Antibody Fv variants against an Arenibacter heavy-metal-associated domain-containing protein

Target, a heavy-metal-associated domain-containing protein from Arenibacter (possibly a single domain of it): MWAVAKIQHLKTDADRLKIIRNLNRILDIRVVDVDVLEGKLFFRYKNSFAFEQAKRELYRIGYPMITYTRSGEPNESTDQSYWT

Starting Fv, with heavy chain (HC) and light chain (LC) each numbered sequentially: VH: EVQLQQPGPVLVKPGPSVKISCKASGFTFTYYPIHWVKQSHGKSLEWIGLVYPGSGSTYYNQQFKGKATLTVDTSSSTAYMDLNSLTSEDSAVYYCTRNTIANPDKHVWGTGTTVTVSS VL: QIVLTQSPALMAASPGEKVTITCSVSSSDDLWIIHWYQQKSETSPKPWIYGDDILASGVPVRFSGSGSGTSYSLTISSMEAEDAATYYCQQADIYSNTFGGGTKLEIK

The predicted pose of the binder on its target:
């Protein structure tokens, strides 16, 4: 399964490296690409638990996921899990 | 317009080195990795390595360690590949690319440089 | 380092035929991501399918990608003359890149 997500505060090469380093520690995640210009992250994940781990880790390190599109889902989703 | 401009064909003799440039325009050079790819006549594509222009970090295919050296000059937005100890097996087309899988429409191949090594 | 093996190396198809090109990965992993390029004579390769199944801009809907684990495929539902080209699979991530050997597809 894959996801493409718009990431808040992803603006520099330093942001990209921090995201890569922290997400690569998650066993069932593979970072495929980070587009700094558009603030987008492309990654593979094995299951919904791994996807939620990636969301939590991104929130924890200060790069929350704003919107995302996943394989098999026709519409873009808005993540509001951590806005409360 | 996003472009990666490379020099035209190069004819060289075995033994010395050649340095191939890849001039970037139309995007922020330090935001994207630059990959280098070899394509021999009638053969498949071989990945040589990549450089991250922002940090200068490099990653190489093991087969090209010691053969190729990847560098950048951020002031001129130019990536370089140096091929040393040239032999006829180095005769190929060499491409630089900006690989952007999250936005495939922004994946750009350089114009290609044909290197011919002959005595 | 992984190896990508494409099959067949060479094939031909008549207009309207279904075409399937395969790419095998030397090691199983549910997290491999395979991309496809189309290359025509004397031009650089073009992105064709990415993320296993997403068509690049301008690619006809008769193309599709699929696969998981060690086996991936590019399919043309109905061959057209303009589809004659060499197709490469690629595994790439933030640190590495590997190409398959290519499949030359000809029109009968």
């Amino acid at each position: 399964m894959w996801a493409v997500a718009k990431i808040q505060h992803l603006k520099t090469d330093a942001d990209r490296l921090k995201i890569i380093r922290n997400l690569n520690r998650i066993l069932d995640i593979r970072v495929v690409d980070v587009d700094v210009l558009e603030g987008k992250l492309f990654f593979r994940y094995k299951n919904s638990f791994a996807f939620e781990q990636a969301k939590r880790e991104l929130y924890r390190i200060g790069y929350p996921m704003i919107t995302y599109t996943r394989s098999g889902e026709p519409n873009e989703s808005t993540d509001q899990s951590y806005w409360t | 317009e996003v472009q990666l401009q490379q020099p035209g064909p190069v004819l060289v003799k075995p033994g010395p080195s050649v340095k191939i440039s890849c001039k970037a325009s139309g995007f922020t050079f330090t935001y994207y990795p630059i990959h280098w790819v070899k394509q021999s006549h009638g053969k498949s594509l071989e990945w040589i390595g990549l450089v991250y222009p922002g940090s200068g970090s490099t990653y190489y295919n093991q087969q090209f360690k010691g053969k190729a050296t990847l560098t950048v000059d951020t002031s001129s937005s130019t990536a370089y590949m140096d091929l040393n100890s040239l032999t006829s097996e180095d005769s190929a087309v060499y491409y630089c690319t900006r690989n952007t899988i999250a936005n495939p429409d922004k994946h750009v191949w350089g114009t290609g440089t044909t290197v011919t090594v002959s005595s | 380092q992984i190896v990508l093996t494409q099959s067949p190396a060479l094939m031909a198809a008549s207009p309207g035929e279904k075409v399937t090109i395969t790419c095998s990965v030397s090691s199983s992993d549910d997290l491999w991501i395979i991309h496809w390029y189309q290359q025509k004579s004397e031009t650089s390769p073009k992105p064709w399918i990415y993320g296993d199944d997403i068509l690049a801009s301008g690619v006809p809907v008769r193309f599709s990608g699929s696969g998981s684990g060690t086996s991936y495929s590019l399919t043309i539902s109905s061959m057209e003359a303009e589809d004659a080209a060499t197709y490469y699979c690629q595994q790439a991530d933030i640190y590495s890149n590997t190409f398959g050997g290519g499949t030359k597809l000809e029109i009968k």

All structures and binding effects described here are computed, and none is measured.

Variant 1. LC Leu31, in CDR-L1, changes to Gln. The parent, here the starting Fv, has no reliable pose, so what its residues touch is unknown. Predicted affinity falls. The change trades a hydrophobic side chain for a polar amide, but the variant's pose is too uncertain to show why that matters.

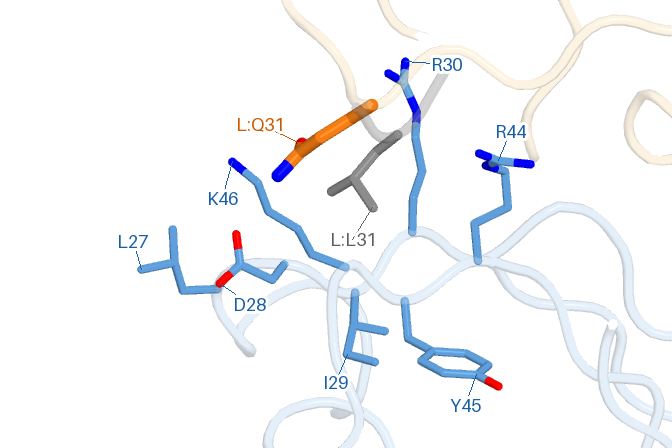
LC Leu31 to Gln near target Asp28, Arg30, Arg44 and Lys46, with the old side chain gray, the new one orange and target residues blue. The close-ups each come from a single predicted structure, whose polar contacts are dashed; only those that persist from model to model count as bonds in the text.

Variant 2. LC Leu31 changes to Asn and LC Tyr50, in the framework, to Leu. This is a poorer predicted binder. No dependable pose emerges, and the loss cannot be divided between the two changes.

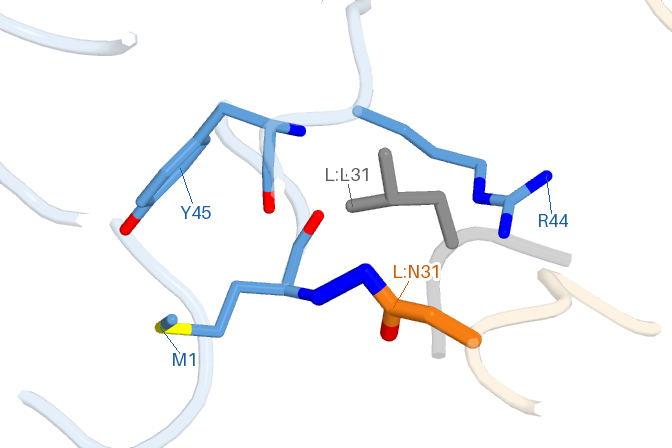
LC Leu31 to Asn near target Met1, Arg44 and Tyr45, with the parent laid onto the new pose.

Variant 3. LC Leu31 to Glu is paired with LC Ile94 to Phe in CDR-L3. Predicted binding is weaker. Either the new charge or the bulkier ring could be responsible, as the placement remains uncertain.

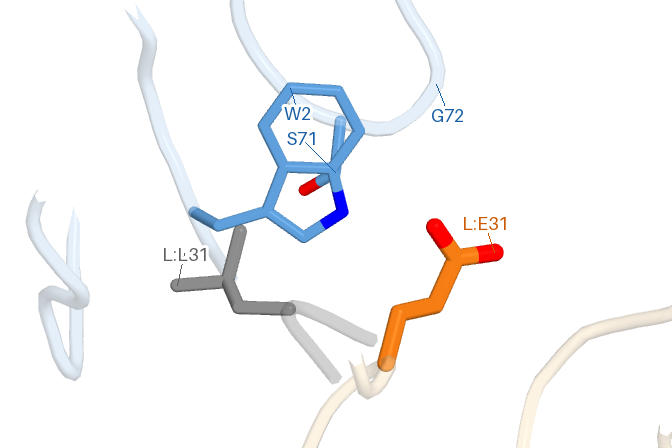
LC Leu31 to Glu near target Trp2, Ser71 and Gly72, with the parent laid onto the new pose.

Variant 4. HC Ala102, in CDR-H3, becomes Val, and LC Asp93, in CDR-L3, becomes Ala. Predicted affinity is about level, and the parent stays. The model does place this variant: HC Val102 rests against target Val4, Asp35 and Lys40, and LC Ala93 against target Arg30. These contacts bring no evident gain.

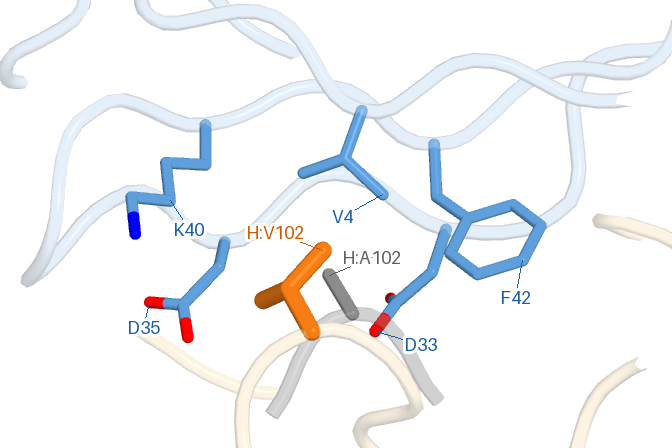
HC Ala102 to Val near target Val4, Asp35 and Lys40.

Variant 5. HC Tyr31, in CDR-H1, changes to Ile, and LC Leu31 to Tyr. The pair is predicted to be damaging. One loop loses an aromatic ring and another gains one, with no trustworthy pose to say which matters.

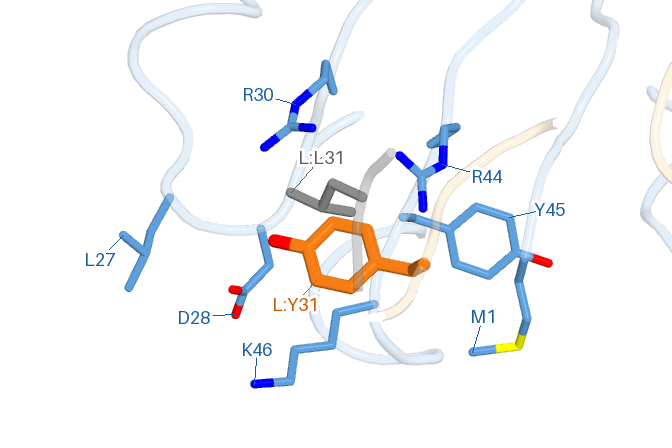
LC Leu31 to Tyr near target Asp28, Arg30, Arg44 and Lys46.

Variant 6. Two changes fall in CDR-L1, LC Asp29 to Ser and LC Leu31 to Pro. Predicted affinity is lower. Losing a charge or constraining the backbone with proline might hurt, but the binding mode is unresolved.

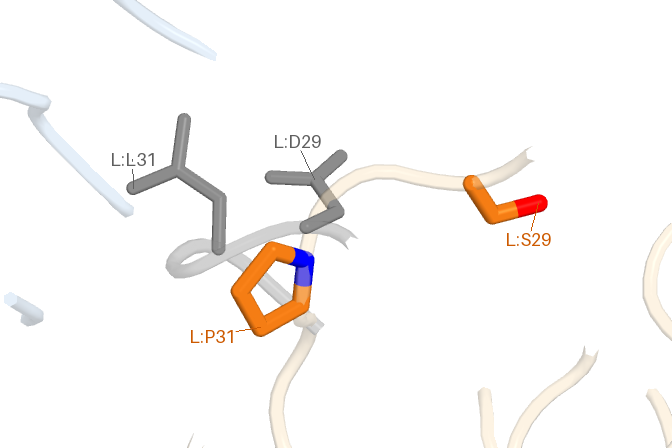
LC Leu31 to Pro and LC Asp29 to Ser, with the parent laid onto the new pose and no target residue near enough to draw.

Variant 7. LC Ile94 alone changes to Met. The result is a poorer predicted binder, again without a reliable pose. Met is hydrophobic too, so the position may prefer a compact, beta-branched side chain to a long, flexible one.

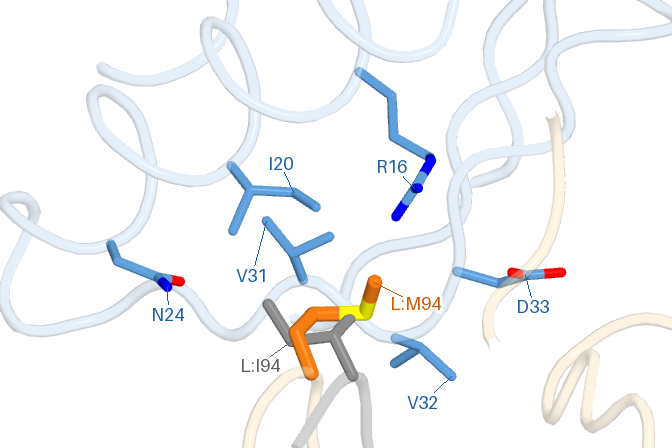
LC Ile94 to Met near target Ile20, Asn24, Val31 and Val32.

Variant 8. HC Ala102 changes to Trp. The much larger side chain is predicted to be tolerated, though it offers no advantage and is not kept. Its contacts cannot be assigned with confidence.

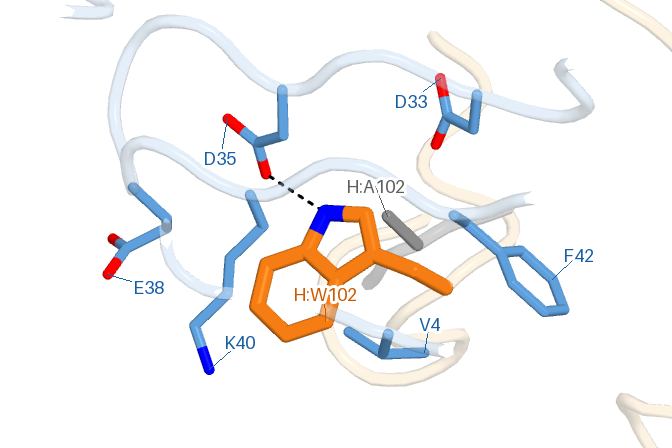
HC Ala102 to Trp near target Val4, Asp35, Lys40 and Phe42.

Variant 9. HC Ala102 changes to Asn. Predicted binding is about the same, and the pose is still unsettled. With Trp and Asn both neutral, this side chain does not appear to limit the starting Fv.

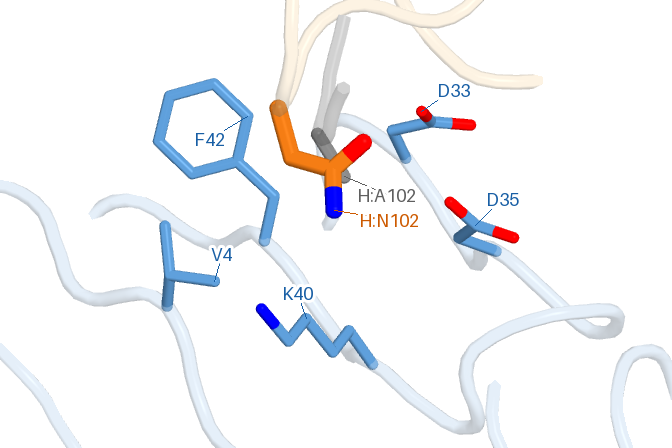
HC Ala102 to Asn near target Val4, Asp33, Asp35 and Lys40.

Variant 10. LC Leu31 changes to Arg. Predicted affinity falls, and no firm placement results. Every variant lacking this Leu has fared worse, although only Gln and Arg isolate the position. An aliphatic side chain seems to be preferred.

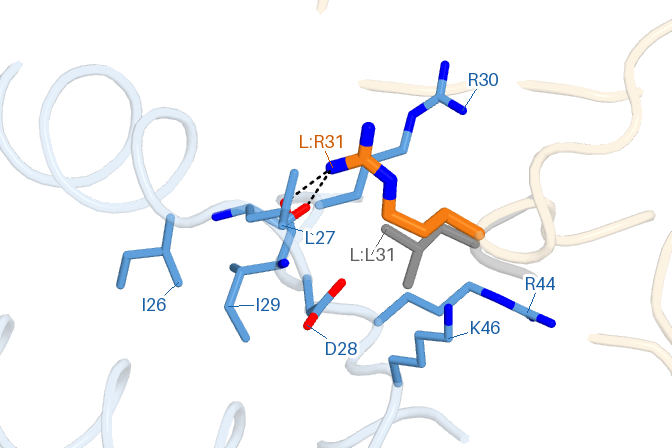
LC Leu31 to Arg near target Asp28, Arg30, Arg44 and Lys46.

Variant 11. HC Ile101, in CDR-H3, changes to His. Predicted affinity barely moves, so the parent is retained. The small polar ring leaves the pose undetermined.

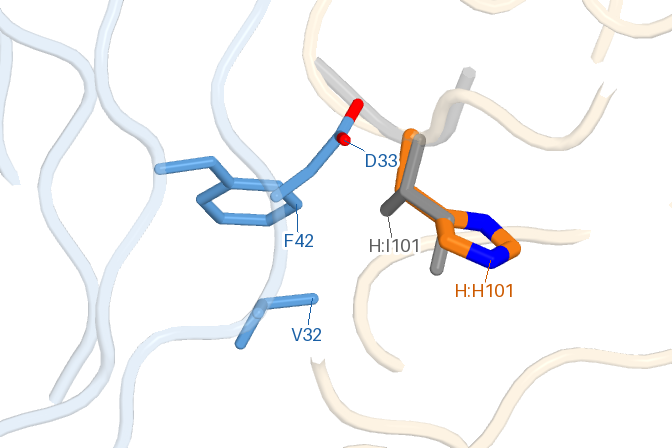
HC Ile101 to His near target Val32, Asp33 and Phe42.

Variant 12. HC Ile101 to Phe is combined with LC Ile94 to Val. Predicted binding is far stronger, and this becomes the parent. HC Phe101 lies against target Val32, Asp33 and Phe42, with a backbone hydrogen bond to Asp33. LC Val94 touches target Ile20 and Val31 and forms backbone-to-backbone hydrogen bonds with target Val31 and Val32. The ring probably covers a hydrophobic patch on the target's strands, while the small Val may let CDR-L3 approach closely enough to pair with a strand edge. Neither change is tested alone, so the credit is shared.

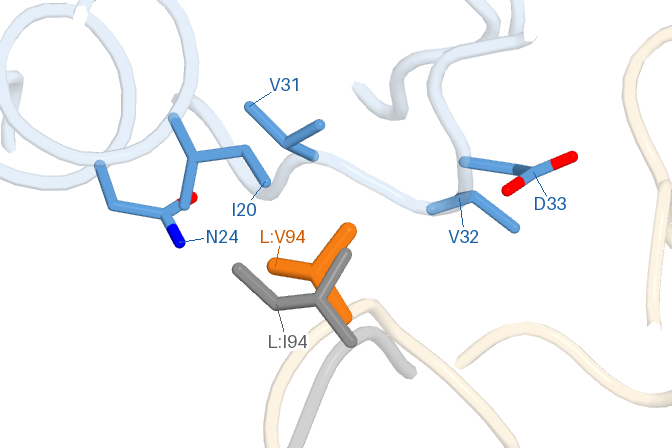
LC Ile94 to Val near target Ile20, Val31 and Val32.

Variant 13. HC Tyr52, in CDR-H2, changes to Arg. The Tyr sits against Arg16 and Leu17 of a target helix. Predicted affinity rises, and the change is carried forward. HC Arg52 lies close to target Arg16, where like charges should repel, so the contacts do not explain the gain.

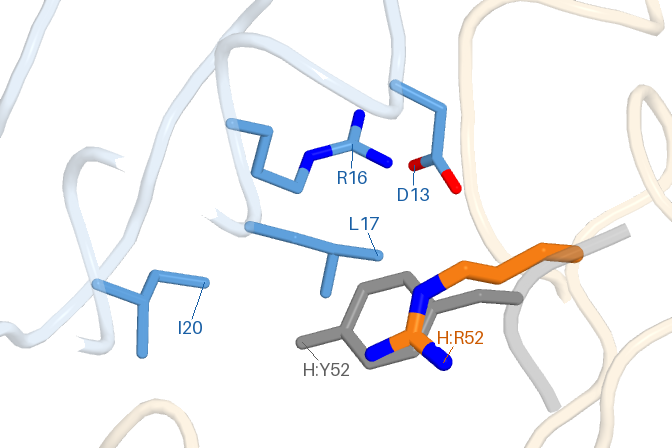
HC Tyr52 to Arg near target Asp13, Arg16 and Leu17.

Variant 14. HC Tyr32, in CDR-H1, changes to Ile. In the parent it hydrogen-bonds to target Asp35 and touches both that residue and target Leu37. This is a better predicted binder and the new parent. HC Ile32 keeps only the Leu37 contact, and HC Phe27 now reaches Leu37 too. The smaller side chain may let the loop close around this leucine, outweighing the lost hydrogen bond.

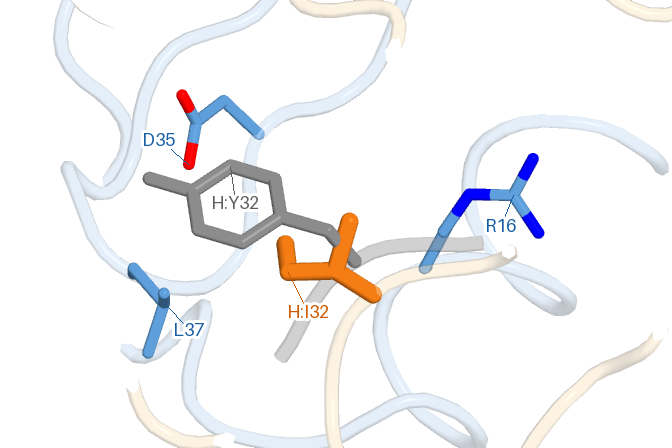
HC Tyr32 to Ile near target Asp35 and Leu37.

Variant 15. HC Thr100, in CDR-H3, changes to Ile, and LC Trp32, in CDR-L1, to Tyr. The Thr only grazes target Asp33 and Asp35, while the Trp leans on target Arg30 and makes a backbone hydrogen bond to target Arg44. Predicted affinity is lower. HC Ile100 presses on Asp35, and LC Tyr32 keeps the hydrogen bond but loses Arg30. HC Phe27, Phe101 and Ala102 also lose their packing against target Leu37, Val32 and Asp33, respectively. Both a hydrophobic group beside a carboxylate and a smaller ring at Arg30 could contribute.

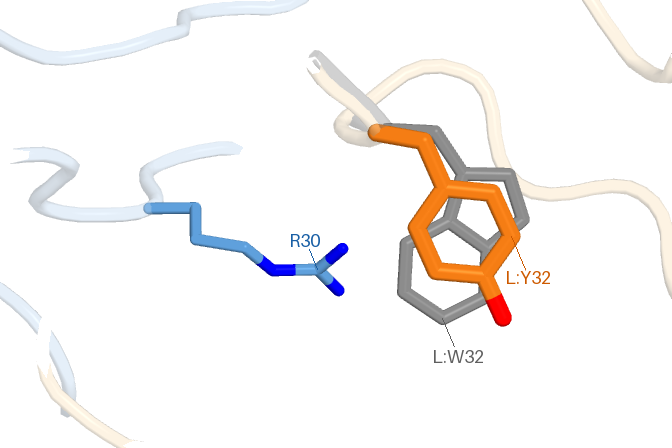
LC Trp32 to Tyr near target Arg30.

Variant 16. HC Tyr31, which covers target Val36 and Leu37, changes to Asn, and HC Thr100, at the fringe of target Asp33 and Asp35, to Ile. Predicted binding is weaker. HC Asn31 merely brushes target Lys11, Thr12, Asp13 and Val36, and HC Ile100 again meets Asp35. LC Asp30 gains a backbone hydrogen bond to target Arg44, and LC Asp93 a salt bridge to target Arg30, but the same three HC contacts disappear as in variant 15. That points to the shared Ile100 displacing the HC loops, though losing the Tyr ring may also matter.

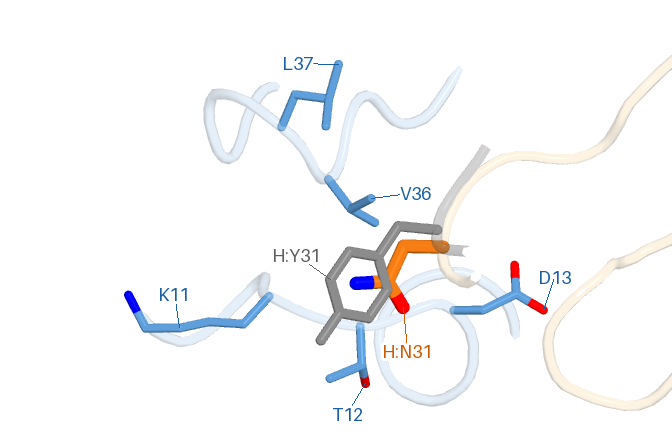
HC Tyr31 to Asn near target Lys11, Asp13, Val36 and Leu37.

Variant 17. HC Arg52, close to the like-charged target Arg16, changes back to Tyr. Predicted affinity is essentially unchanged, and the parent keeps Arg. HC Tyr52 again rests on Arg16. The advantage of Arg in variant 13 may therefore depend on the surrounding residues, and it is a weak basis for a rule.

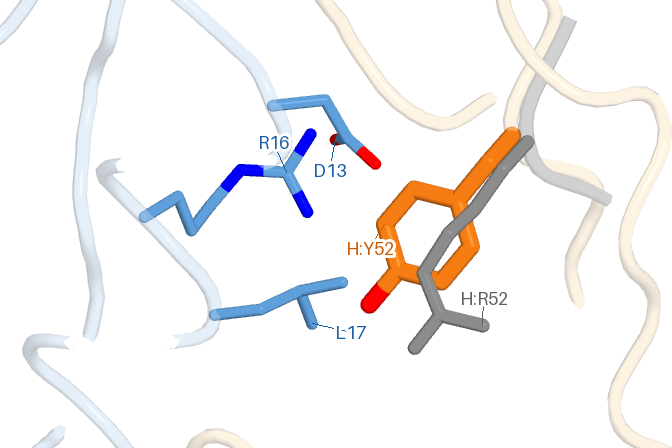
HC Arg52 to Tyr near target Asp13, Arg16 and Leu17.

The best design is variant 14, carrying HC Tyr32 to Ile, HC Tyr52 to Arg, HC Ile101 to Phe and LC Ile94 to Val. It is a far better predicted binder than the starting Fv, with an interface modelled at moderate confidence.

Final sequence: VH: EVQLQQPGPVLVKPGPSVKISCKASGFTFTYIPIHWVKQSHGKSLEWIGLVRPGSGSTYYNQQFKGKATLTVDTSSSTAYMDLNSLTSEDSAVYYCTRNTFANPDKHVWGTGTTVTVSS VL: QIVLTQSPALMAASPGEKVTITCSVSSSDDLWIIHWYQQKSETSPKPWIYGDDILASGVPVRFSGSGSGTSYSLTISSMEAEDAATYYCQQADVYSNTFGGGTKLEIK

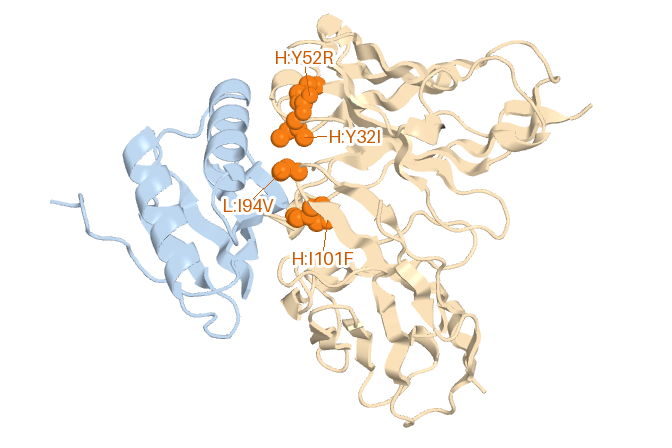
The final complex, with the target pale blue, the binder pale orange and side chains that differ from the start as orange spheres.

The predictions favor hydrophobic packing and backbone hydrogen bonds along the target strand around Val31 to Asp33, supplied together by an aromatic HC Phe101 and a small, branched LC Val94. Target Leu37 suits a nonpolar cluster of HC Phe27, Tyr31 and Ile32. They also favor keeping LC Leu31, which in the final model nestles among target Asp28, Arg30, Arg44, Tyr45 and Lys46. Nearby, LC Trp32 lies on target Arg30, and LC Asp29, Asp30 and Asp52 form salt bridges with target Arg30, Lys46 and Arg44, respectively, though no variant isolates these contributions.

HC position 52 accepts Arg or Tyr, and position 102 tolerates varied side chains in the starting Fv. The predictions argue against polar or charged residues at LC 31, Met at LC 94 and, less certainly because they appear only in paired changes, Phe at LC 94 and Ile at HC 100.